The target is cytochrome C from Piscirickettsiaceae.

Target sequence: MKTLAPYFMLVLCFISTQAWSESTDDREIIWVTDAEKTALLTEMRNFLGASQQILAAALSEEVDAIEAAARPVGVKLMKNTPDALKAKLPKGFGQLGSKTHLGFENIADEASGMGDTTLILQQLATLQTHCIACHARYQFKVAQIKK

Starting minibinder sequence: NPLVEELIQLMEEIVEKYEQYDPNVHNLVEIMIGLIYKQNLTLEQKIKRLKIIKNVLELELEWLKDQDGVDVEEVEELKQELTDQFNELEESAK

Backbone model:
């Protein structure tokens, strides 16, 4: 009994320490400049904002507001990515980005056409699976610059 | 319209064939096709809805070329057939 208690305490502490320090992010690192990271995070905030605006407008059946929220983050925006940044992006990142921009474009097209708000909510739900997939797989880091 | 039915049949073939790769896109496309039949649309309205589906499937097929177990030549043929059938339908309605 006495000889097992110290060993069991040491094992529990080791397990607890590993659980508390198991915060290592194992997502694929995309190395970017500080300016590039800022631009990418701004685009992510624009997507989140558009998603919230689409959801709110769909629930209020304000179809024109849905198009106004979705179109600006559609396929036209995708063409603005600088070549230097494109060269740093994995193919899988680019594929999920294309699906995301097309998802918003398609919501805008439905809103300007038939305007079925139930379908638009289903399109938004499908689009958000691409957001989840990308955020589960990739992270951005900036190289540490020493003076 | 026989061109609409032919295109829908091709779209259903594509989503059923590749369902395991992206079941969420499969479900969305099936919903959109179902609404084409349910909503009693004009030909012009059907073409607008089918264009949305076509754009989704073209991008999905391009993505599928990089997935394990996918026959790239078959995917490219389906993508070309999808584009050609939609263009034929769109032109026939002018």
């Amino acid at each position: 009994m006495k000889t097992l208690a110290p060993y069991f305490m040491l094992v529990l502490c080791f397990i607890s320490t590993q659980a508390w320090s198991e915060s290592t992010d194992d997502r694929e690192i995309i190395w970017v400049t500080d300016a590039e990271k800022t631009a990418l995070l701004t685009e992510m905030r624009n997507f989140l904002g558009a998603s919230q605006q689409i959801l709110a407008a769909a629930l209020s059946e304000e179809v024109d507001a849905i198009e106004a929220a979705a179109r600006p983050v559609g396929v036209k925006l995708m063409k603005n990515t600088p070549d230097a940044l494109k060269a740093k992006l994995p193919k899988g990142f680019g594929q999920l980005g294309s699906k995301t921009h097309l998802g918003f474009e398609n919501i805008a097209d439905e809103a300007s056409g038939m305007g079925d708000t139930t379908l638009i909510l289903q399109q938004l739900a499908t689009l958000q699976t691409h957001c989840i997939a990308c955020h589960a797989r990739y992270q951005f880091k900036v190289a540490q610059i020493k003076k | 319209n026989p061109l609409v039915e032919e295109l829908i049949q091709l779209m259903e073939e594509i989503v059923e064939k590749y369902e395991q790769y992206d079941p969420n896109v499969h479900n969305l496309v099936e919903i959109m096709i179902g609404l084409i039949y349910k909503q009693n649309l004009t030909l012009e309205q059907k073409i607008k809805r089918l264009k949305i589906i076509k754009n989704v499937l073209e991008l999905e097929l391009e993505w599928l070329k990089d997935q394990d177990g996918v026959d790239v030549e078959e995917v490219e043929e389906l993508k070309q057939e999808l584009t050609d059938q939609f263009n034929e339908l769109e032109e026939s309605a002018k």

Every structure and outcome here is a prediction, and none rests on a measurement.

Problem 1. Leu59, in helix 3 of the binder, rests against the target's Ser98, Lys99 and Leu102. With the starting sequence as the working design, what does Leu59 to Phe do?

Solution. Computed binding goes down, and Leu59 stays. The ring meets the same target residues as the leucine, so it probably adds awkward bulk without finding new partners.

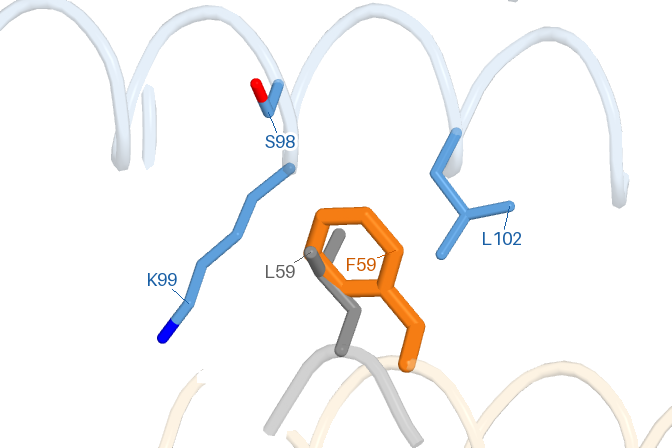
Leu59 to Phe, with the old side chain in gray, the new one in orange, and target residues Ser98, Lys99 and Leu102 in blue. In every panel, a dashed line is a polar contact in that particular model; the text goes by what most predictions agree on, which may be fewer bonds.

Problem 2. Binder Asn55, also in helix 3, only grazes the target's Leu102 and Asn106. How does Asn55 to Tyr fare?

Solution. The calculation strongly disfavors it, so Asn55 is kept. No reliable bound arrangement emerges, and the new contacts are unknown. There may be too little room here for a large, rigid ring.

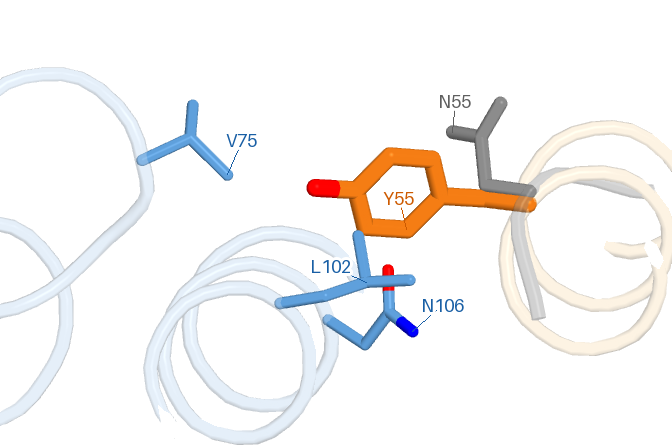
Asn55 to Tyr, overlaid on the working design's pose, with target Val75, Leu102 and Asn106.

Problem 3. In binder helix 2, Ile31 lies against the target's Gln122. What follows from Ile31 to Phe?

Solution. Computed binding is about the same, and the replacement is not adopted. Phe31 keeps the contact with target Gln122 and also reaches Leu119, but the added hydrophobic contact apparently brings little net gain.

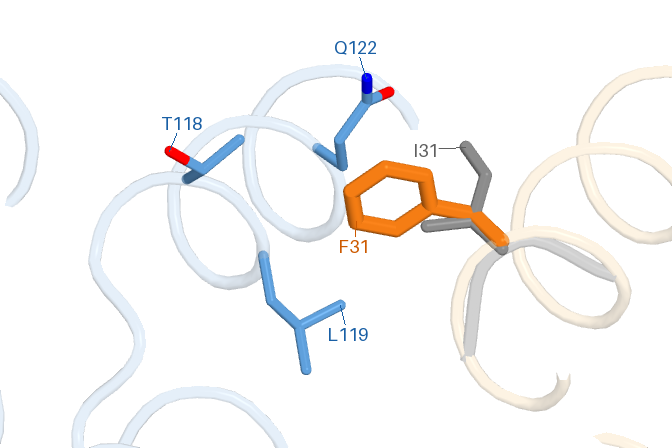
Ile31 to Phe, with target Thr118, Leu119 and Gln122.

Problem 4. The binder's Trp63, in helix 3, lies along target Gln95 and Lys99. What is the effect of Trp63 to Lys?

Solution. Computed binding goes down sharply, and Trp63 remains. The binder can no longer be placed with confidence. A likely reason is that lysine gives up a broad packing surface and brings a positive charge close to target Lys99.

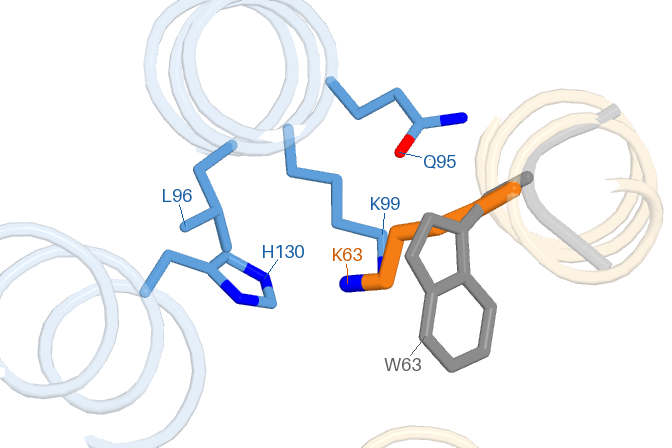
Trp63 to Lys, overlaid on the working design's pose, with target Gln95, Leu96, Lys99 and His130.

Problem 5. Asn24, in binder helix 2, touches the target's Thr129. How does the calculation respond to Asn24 to Phe?

Solution. The replacement is disfavored and set aside. Phe24 still touches target Thr129 and gains no other partner. This polar spot may suit a small polar side chain better than a bulky hydrophobic one.

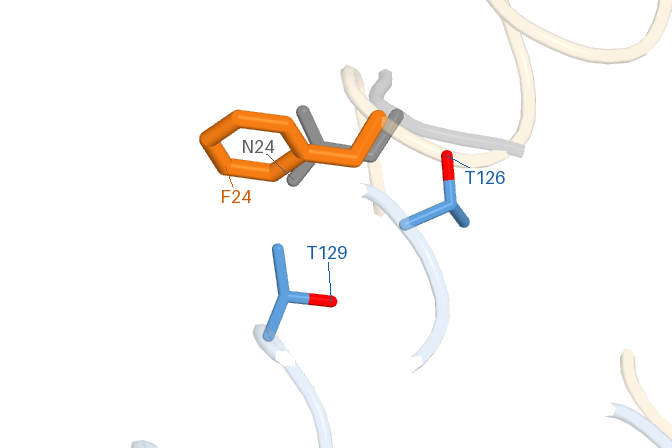
Asn24 to Phe, with target Thr126 and Thr129.

Problem 6. Asp66, in binder helix 3, sits against target Lys91, forms a salt bridge with it, and hydrogen bonds to target Gln95. What does Asp66 to Asn do?

Solution. Computed binding goes down, so Asp66 stays. The amide still sits against target Lys91 and hydrogen bonds to both Lys91 and Gln95, but the salt bridge is gone. Since Asp and Asn have nearly the same shape, the lost charge is the probable cause.

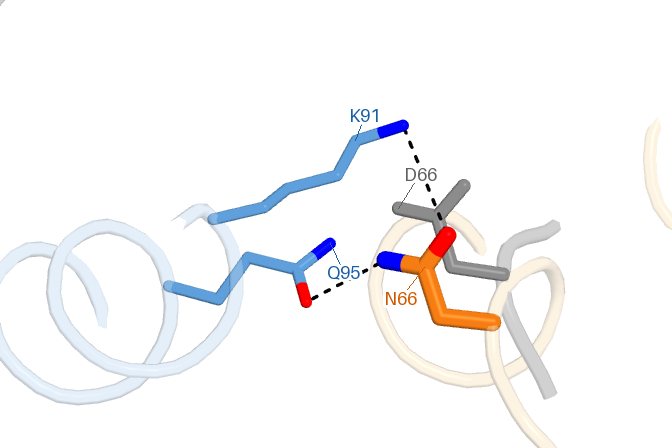
Asp66 to Asn, with target Lys91 and Gln95.

Problem 7. Glu60, in binder helix 3, makes a salt bridge with the target's Lys99. What happens with Glu60 to Met?

Solution. It is strongly disfavored by the calculation, and Glu60 is retained. The modelled complex becomes uncertain. Methionine has a similar reach but no charge, so it presumably cannot stand in for the ion pair.

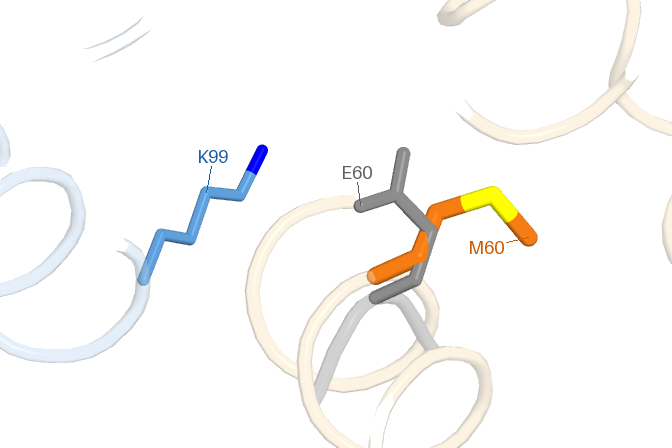
Glu60 to Met, overlaid on the working design's pose, with target Lys99.

Problem 8. Binder Ile31 touches target Gln122 from helix 2 with a purely nonpolar side chain. How does Ile31 to His compare?

Solution. The calculation has no clear preference, and Ile31 stays. His31 touches target Leu119 and Gln122 and hydrogen bonds to the latter, while binder Asn27 gains a backbone hydrogen bond with that same glutamine. These bonds may do little more than replace bonds to water.

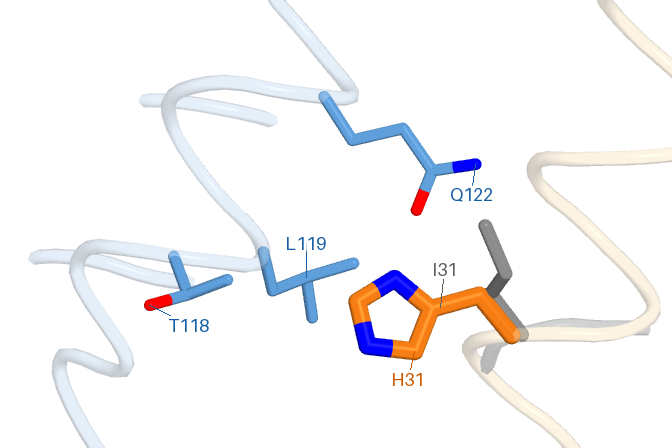
Ile31 to His, with target Thr118, Leu119 and Gln122.

Problem 9. The fused rings of binder Trp63, in helix 3, meet target Gln95 and Lys99. What comes of Trp63 to Phe?

Solution. Computed binding goes up by a large margin, and Phe63 enters the working design. It keeps the contacts with target Gln95 and Lys99 and adds Ser98. The smaller ring probably settles more closely against the target helix while still offering a flat face to the nonpolar parts of its side chains.

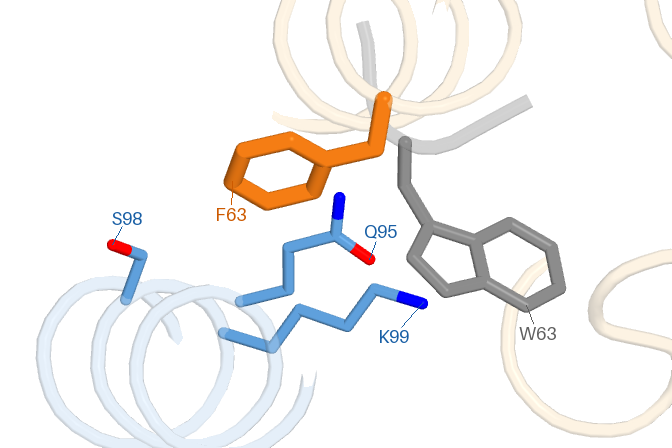
Trp63 to Phe, with target Gln95, Ser98 and Lys99.

Problem 10. In the working design, now carrying Phe63, Glu60 of helix 3 still pairs with target Lys99. What does Glu60 to Arg do?

Solution. The calculation disfavors it heavily, and it is dropped. No dependable placement of the binder is found. Reversing the charge likely turns attraction to the target lysine into repulsion.

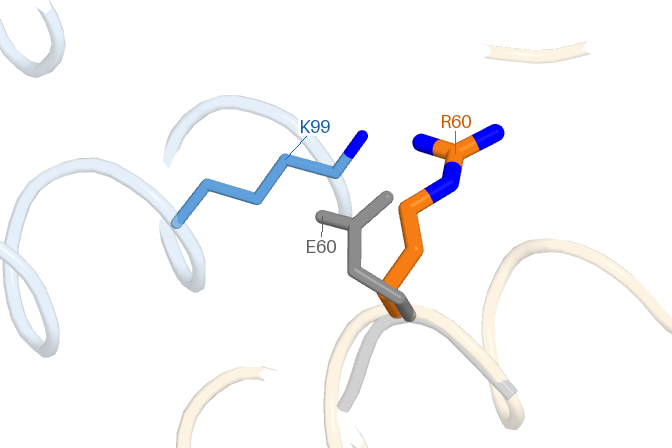
Glu60 to Arg, overlaid on the working design's pose, with target Lys99.

Problem 11. Tyr21, in binder helix 1, has no lasting contact with the target. How does Tyr21 to Phe fare?

Solution. Computed binding hardly moves, and Tyr21 is kept. The phenylalanine makes no lasting contact either, which suggests that the missing hydroxyl group matters little to the interface.

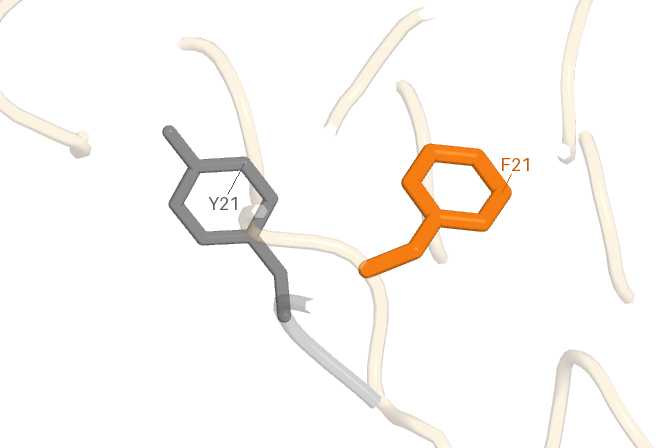
Tyr21 to Phe, with no target residue near enough to draw.

Problem 12. Glu81 sits in binder helix 4 and does not consistently touch the target. What is the effect of Glu81 to Gln?

Solution. The replacement is neither favored nor disfavored, so Glu81 remains. Gln81 also lacks a regular target partner, and the charge here seems dispensable. Elsewhere, binder Leu41 loses its contact with target Met114 at no evident cost.

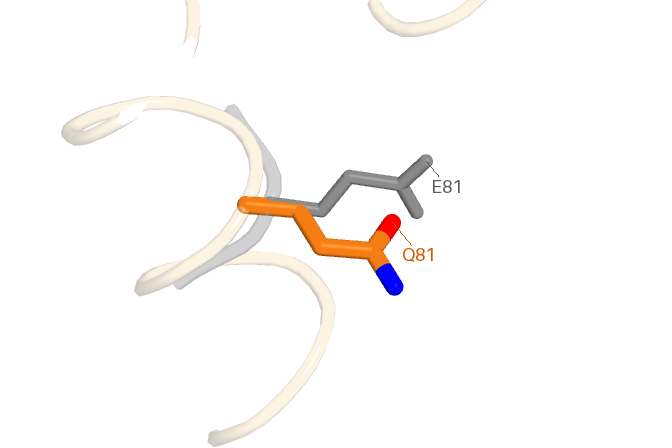
Glu81 to Gln, with no target residue within drawing range.

Problem 13. Glu30, in binder helix 2, has no stable partner on the target. What follows from Glu30 to Met?

Solution. Computed binding stays about level, and the working design keeps Glu30. Methionine finds no stable partner either, so its hydrophobic surface probably goes unused by the interface. The contact between binder Leu41 and target Met114 again disappears.

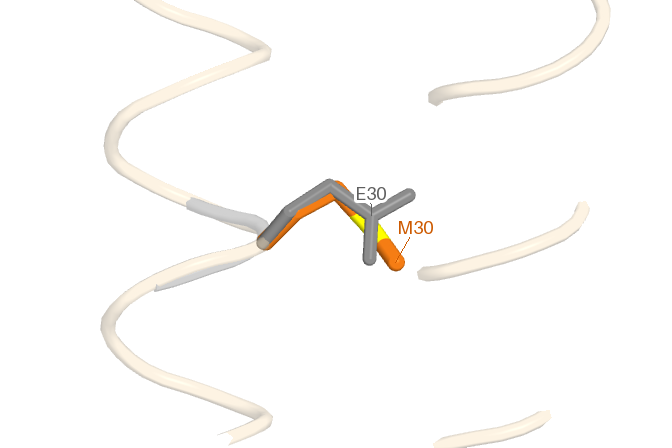
Glu30 to Met, with no target residue close enough to appear.

Problem 14. The carboxylate of binder Glu60, in helix 3, forms a salt bridge with target Lys99. How does the calculation treat Glu60 to Gln?

Solution. Computed binding goes down steeply, and Glu60 stays. Gln60 hydrogen bonds to target Lys99, but cannot form the salt bridge. With Met, Arg and the similarly shaped Gln all strongly disfavored, the negative charge appears to be what matters here.

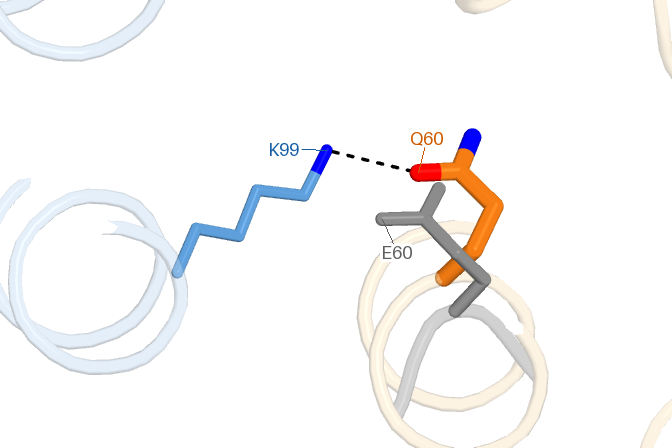
Glu60 to Gln, with target Lys99.

Problem 15. From helix 3, binder Leu59 reaches target Ser98, Lys99 and Leu102. What happens with Leu59 to Val?

Solution. Valine is disfavored by the calculation and is not carried forward. Of those target partners it keeps only Leu102. Binder Phe63 also loses touch with target Ser98, as does binder Leu41 with target Met114. Valine seems too short and phenylalanine too bulky, leaving leucine the best fit among them.

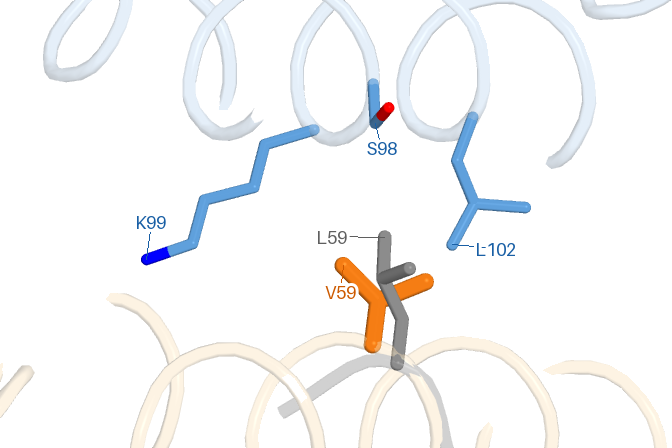
Leu59 to Val, with target Ser98, Lys99 and Leu102.

Problem 16. Val56, in binder helix 3, makes only glancing contact with target Leu102 and Asn106. What does Val56 to Met do?

Solution. Computed binding goes up, and Met56 joins Phe63 in the working design. It brushes the same target residues just as lightly, so the contacts do not explain the gain. One possibility is that methionine suits a helix better than valine, which branches close to the backbone.

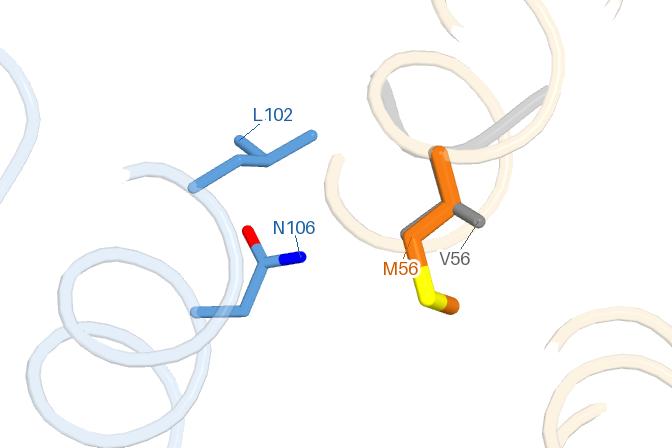
Val56 to Met, with target Leu102 and Asn106.

Problem 17. Phe63, in helix 3 of the working design, rests on target Gln95, Ser98 and Lys99. What comes of Phe63 to Thr?

Solution. The calculation strongly disfavors it, and Phe63 is retained. The binder's position on the target becomes unreliable. Small, polar threonine probably cannot cover the surface that the ring does, which agrees with the result for lysine at this position.

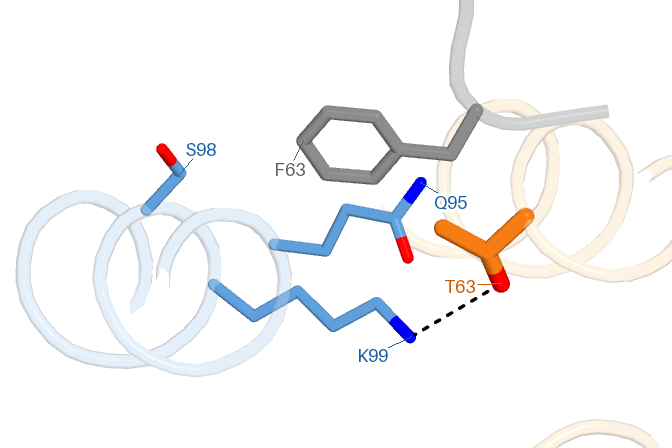
Phe63 to Thr, overlaid on the working design's pose, with target Gln95, Ser98 and Lys99.

Problem 18. Binder Asn24, in helix 2, lies against target Thr129. How does Asn24 to Asp fare?

Solution. Computed binding is essentially unchanged, and Asn24 stays. Aspartate holds the same contact with target Thr129. Set beside the result for phenylalanine, this suggests that small size or polarity matters more here than whether the side chain is neutral or negative.

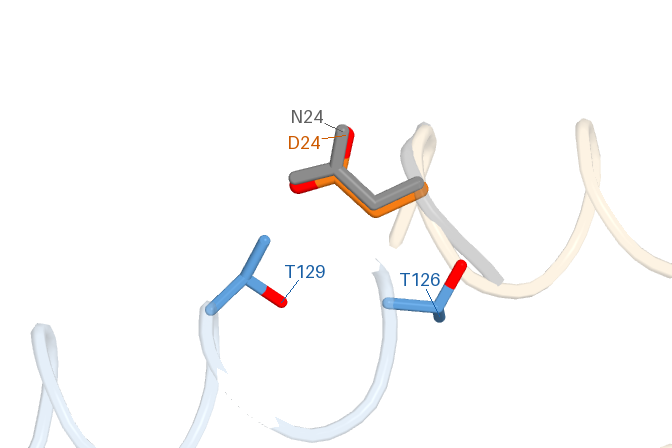
Asn24 to Asp, with target Thr126 and Thr129.

The best design overall carries Trp63 to Phe and Val56 to Met. The calculation strongly favors it over the starting design, and its interface is predicted with confidence.

Final sequence: NPLVEELIQLMEEIVEKYEQYDPNVHNLVEIMIGLIYKQNLTLEQKIKRLKIIKNMLELELEFLKDQDGVDVEEVEELKQELTDQFNELEESAK

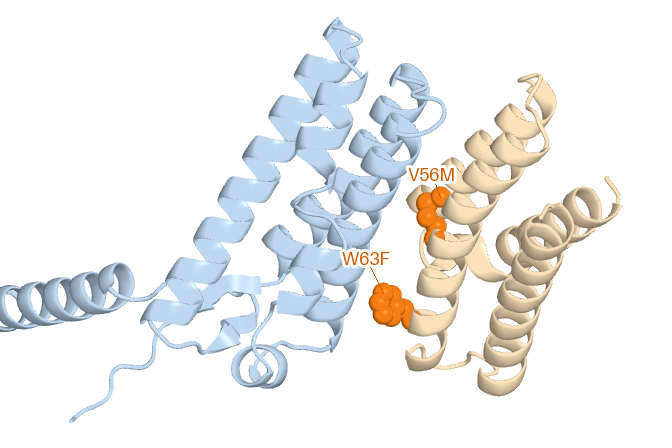
The whole final complex, with the target in pale blue, the binder in pale orange, and the replaced binder side chains Met56 and Phe63 as orange spheres.

Against this mostly helical site, the predictions favor a binder whose helix 3 combines acidic side chains with well-sized hydrophobic ones. They favor negative charge at Glu60, facing target Lys99, and less strongly at Asp66, facing target Lys91. Binder position 63 does best with an aromatic ring against target Gln95, Ser98 and Lys99, with Phe well ahead of Trp. Leucine is preferred at binder position 59, beside target Leu102, and Met is preferred to Val at position 56 for reasons that remain uncertain. In helix 2, a small polar residue suits position 24, while position 31 accepts Ile, Phe or His about equally.

The rest of the modelled interface is not varied, so its preferences are untested. Binder Leu28 lies against target Gln122, Gln123 and Thr126, and binder Met32 and Leu35 cover target Leu119. Binder Leu41, Gln45 and Arg49 gather around target Met114, and binder Ile52 meets target Asn106, Asp109 and Glu110. Salt bridges join binder Asp22 to target Lys99 and binder Arg49 to target Glu110, and binder Gln39 hydrogen bonds to target Asp116.

On the binder, the predictions argue against neutralizing Glu60 or Asp66, placing a positive charge at position 60 or 63, and giving up the ring at 63. They also disfavor shortening Leu59 or putting a bulky aromatic side chain at position 24, 55 or 59.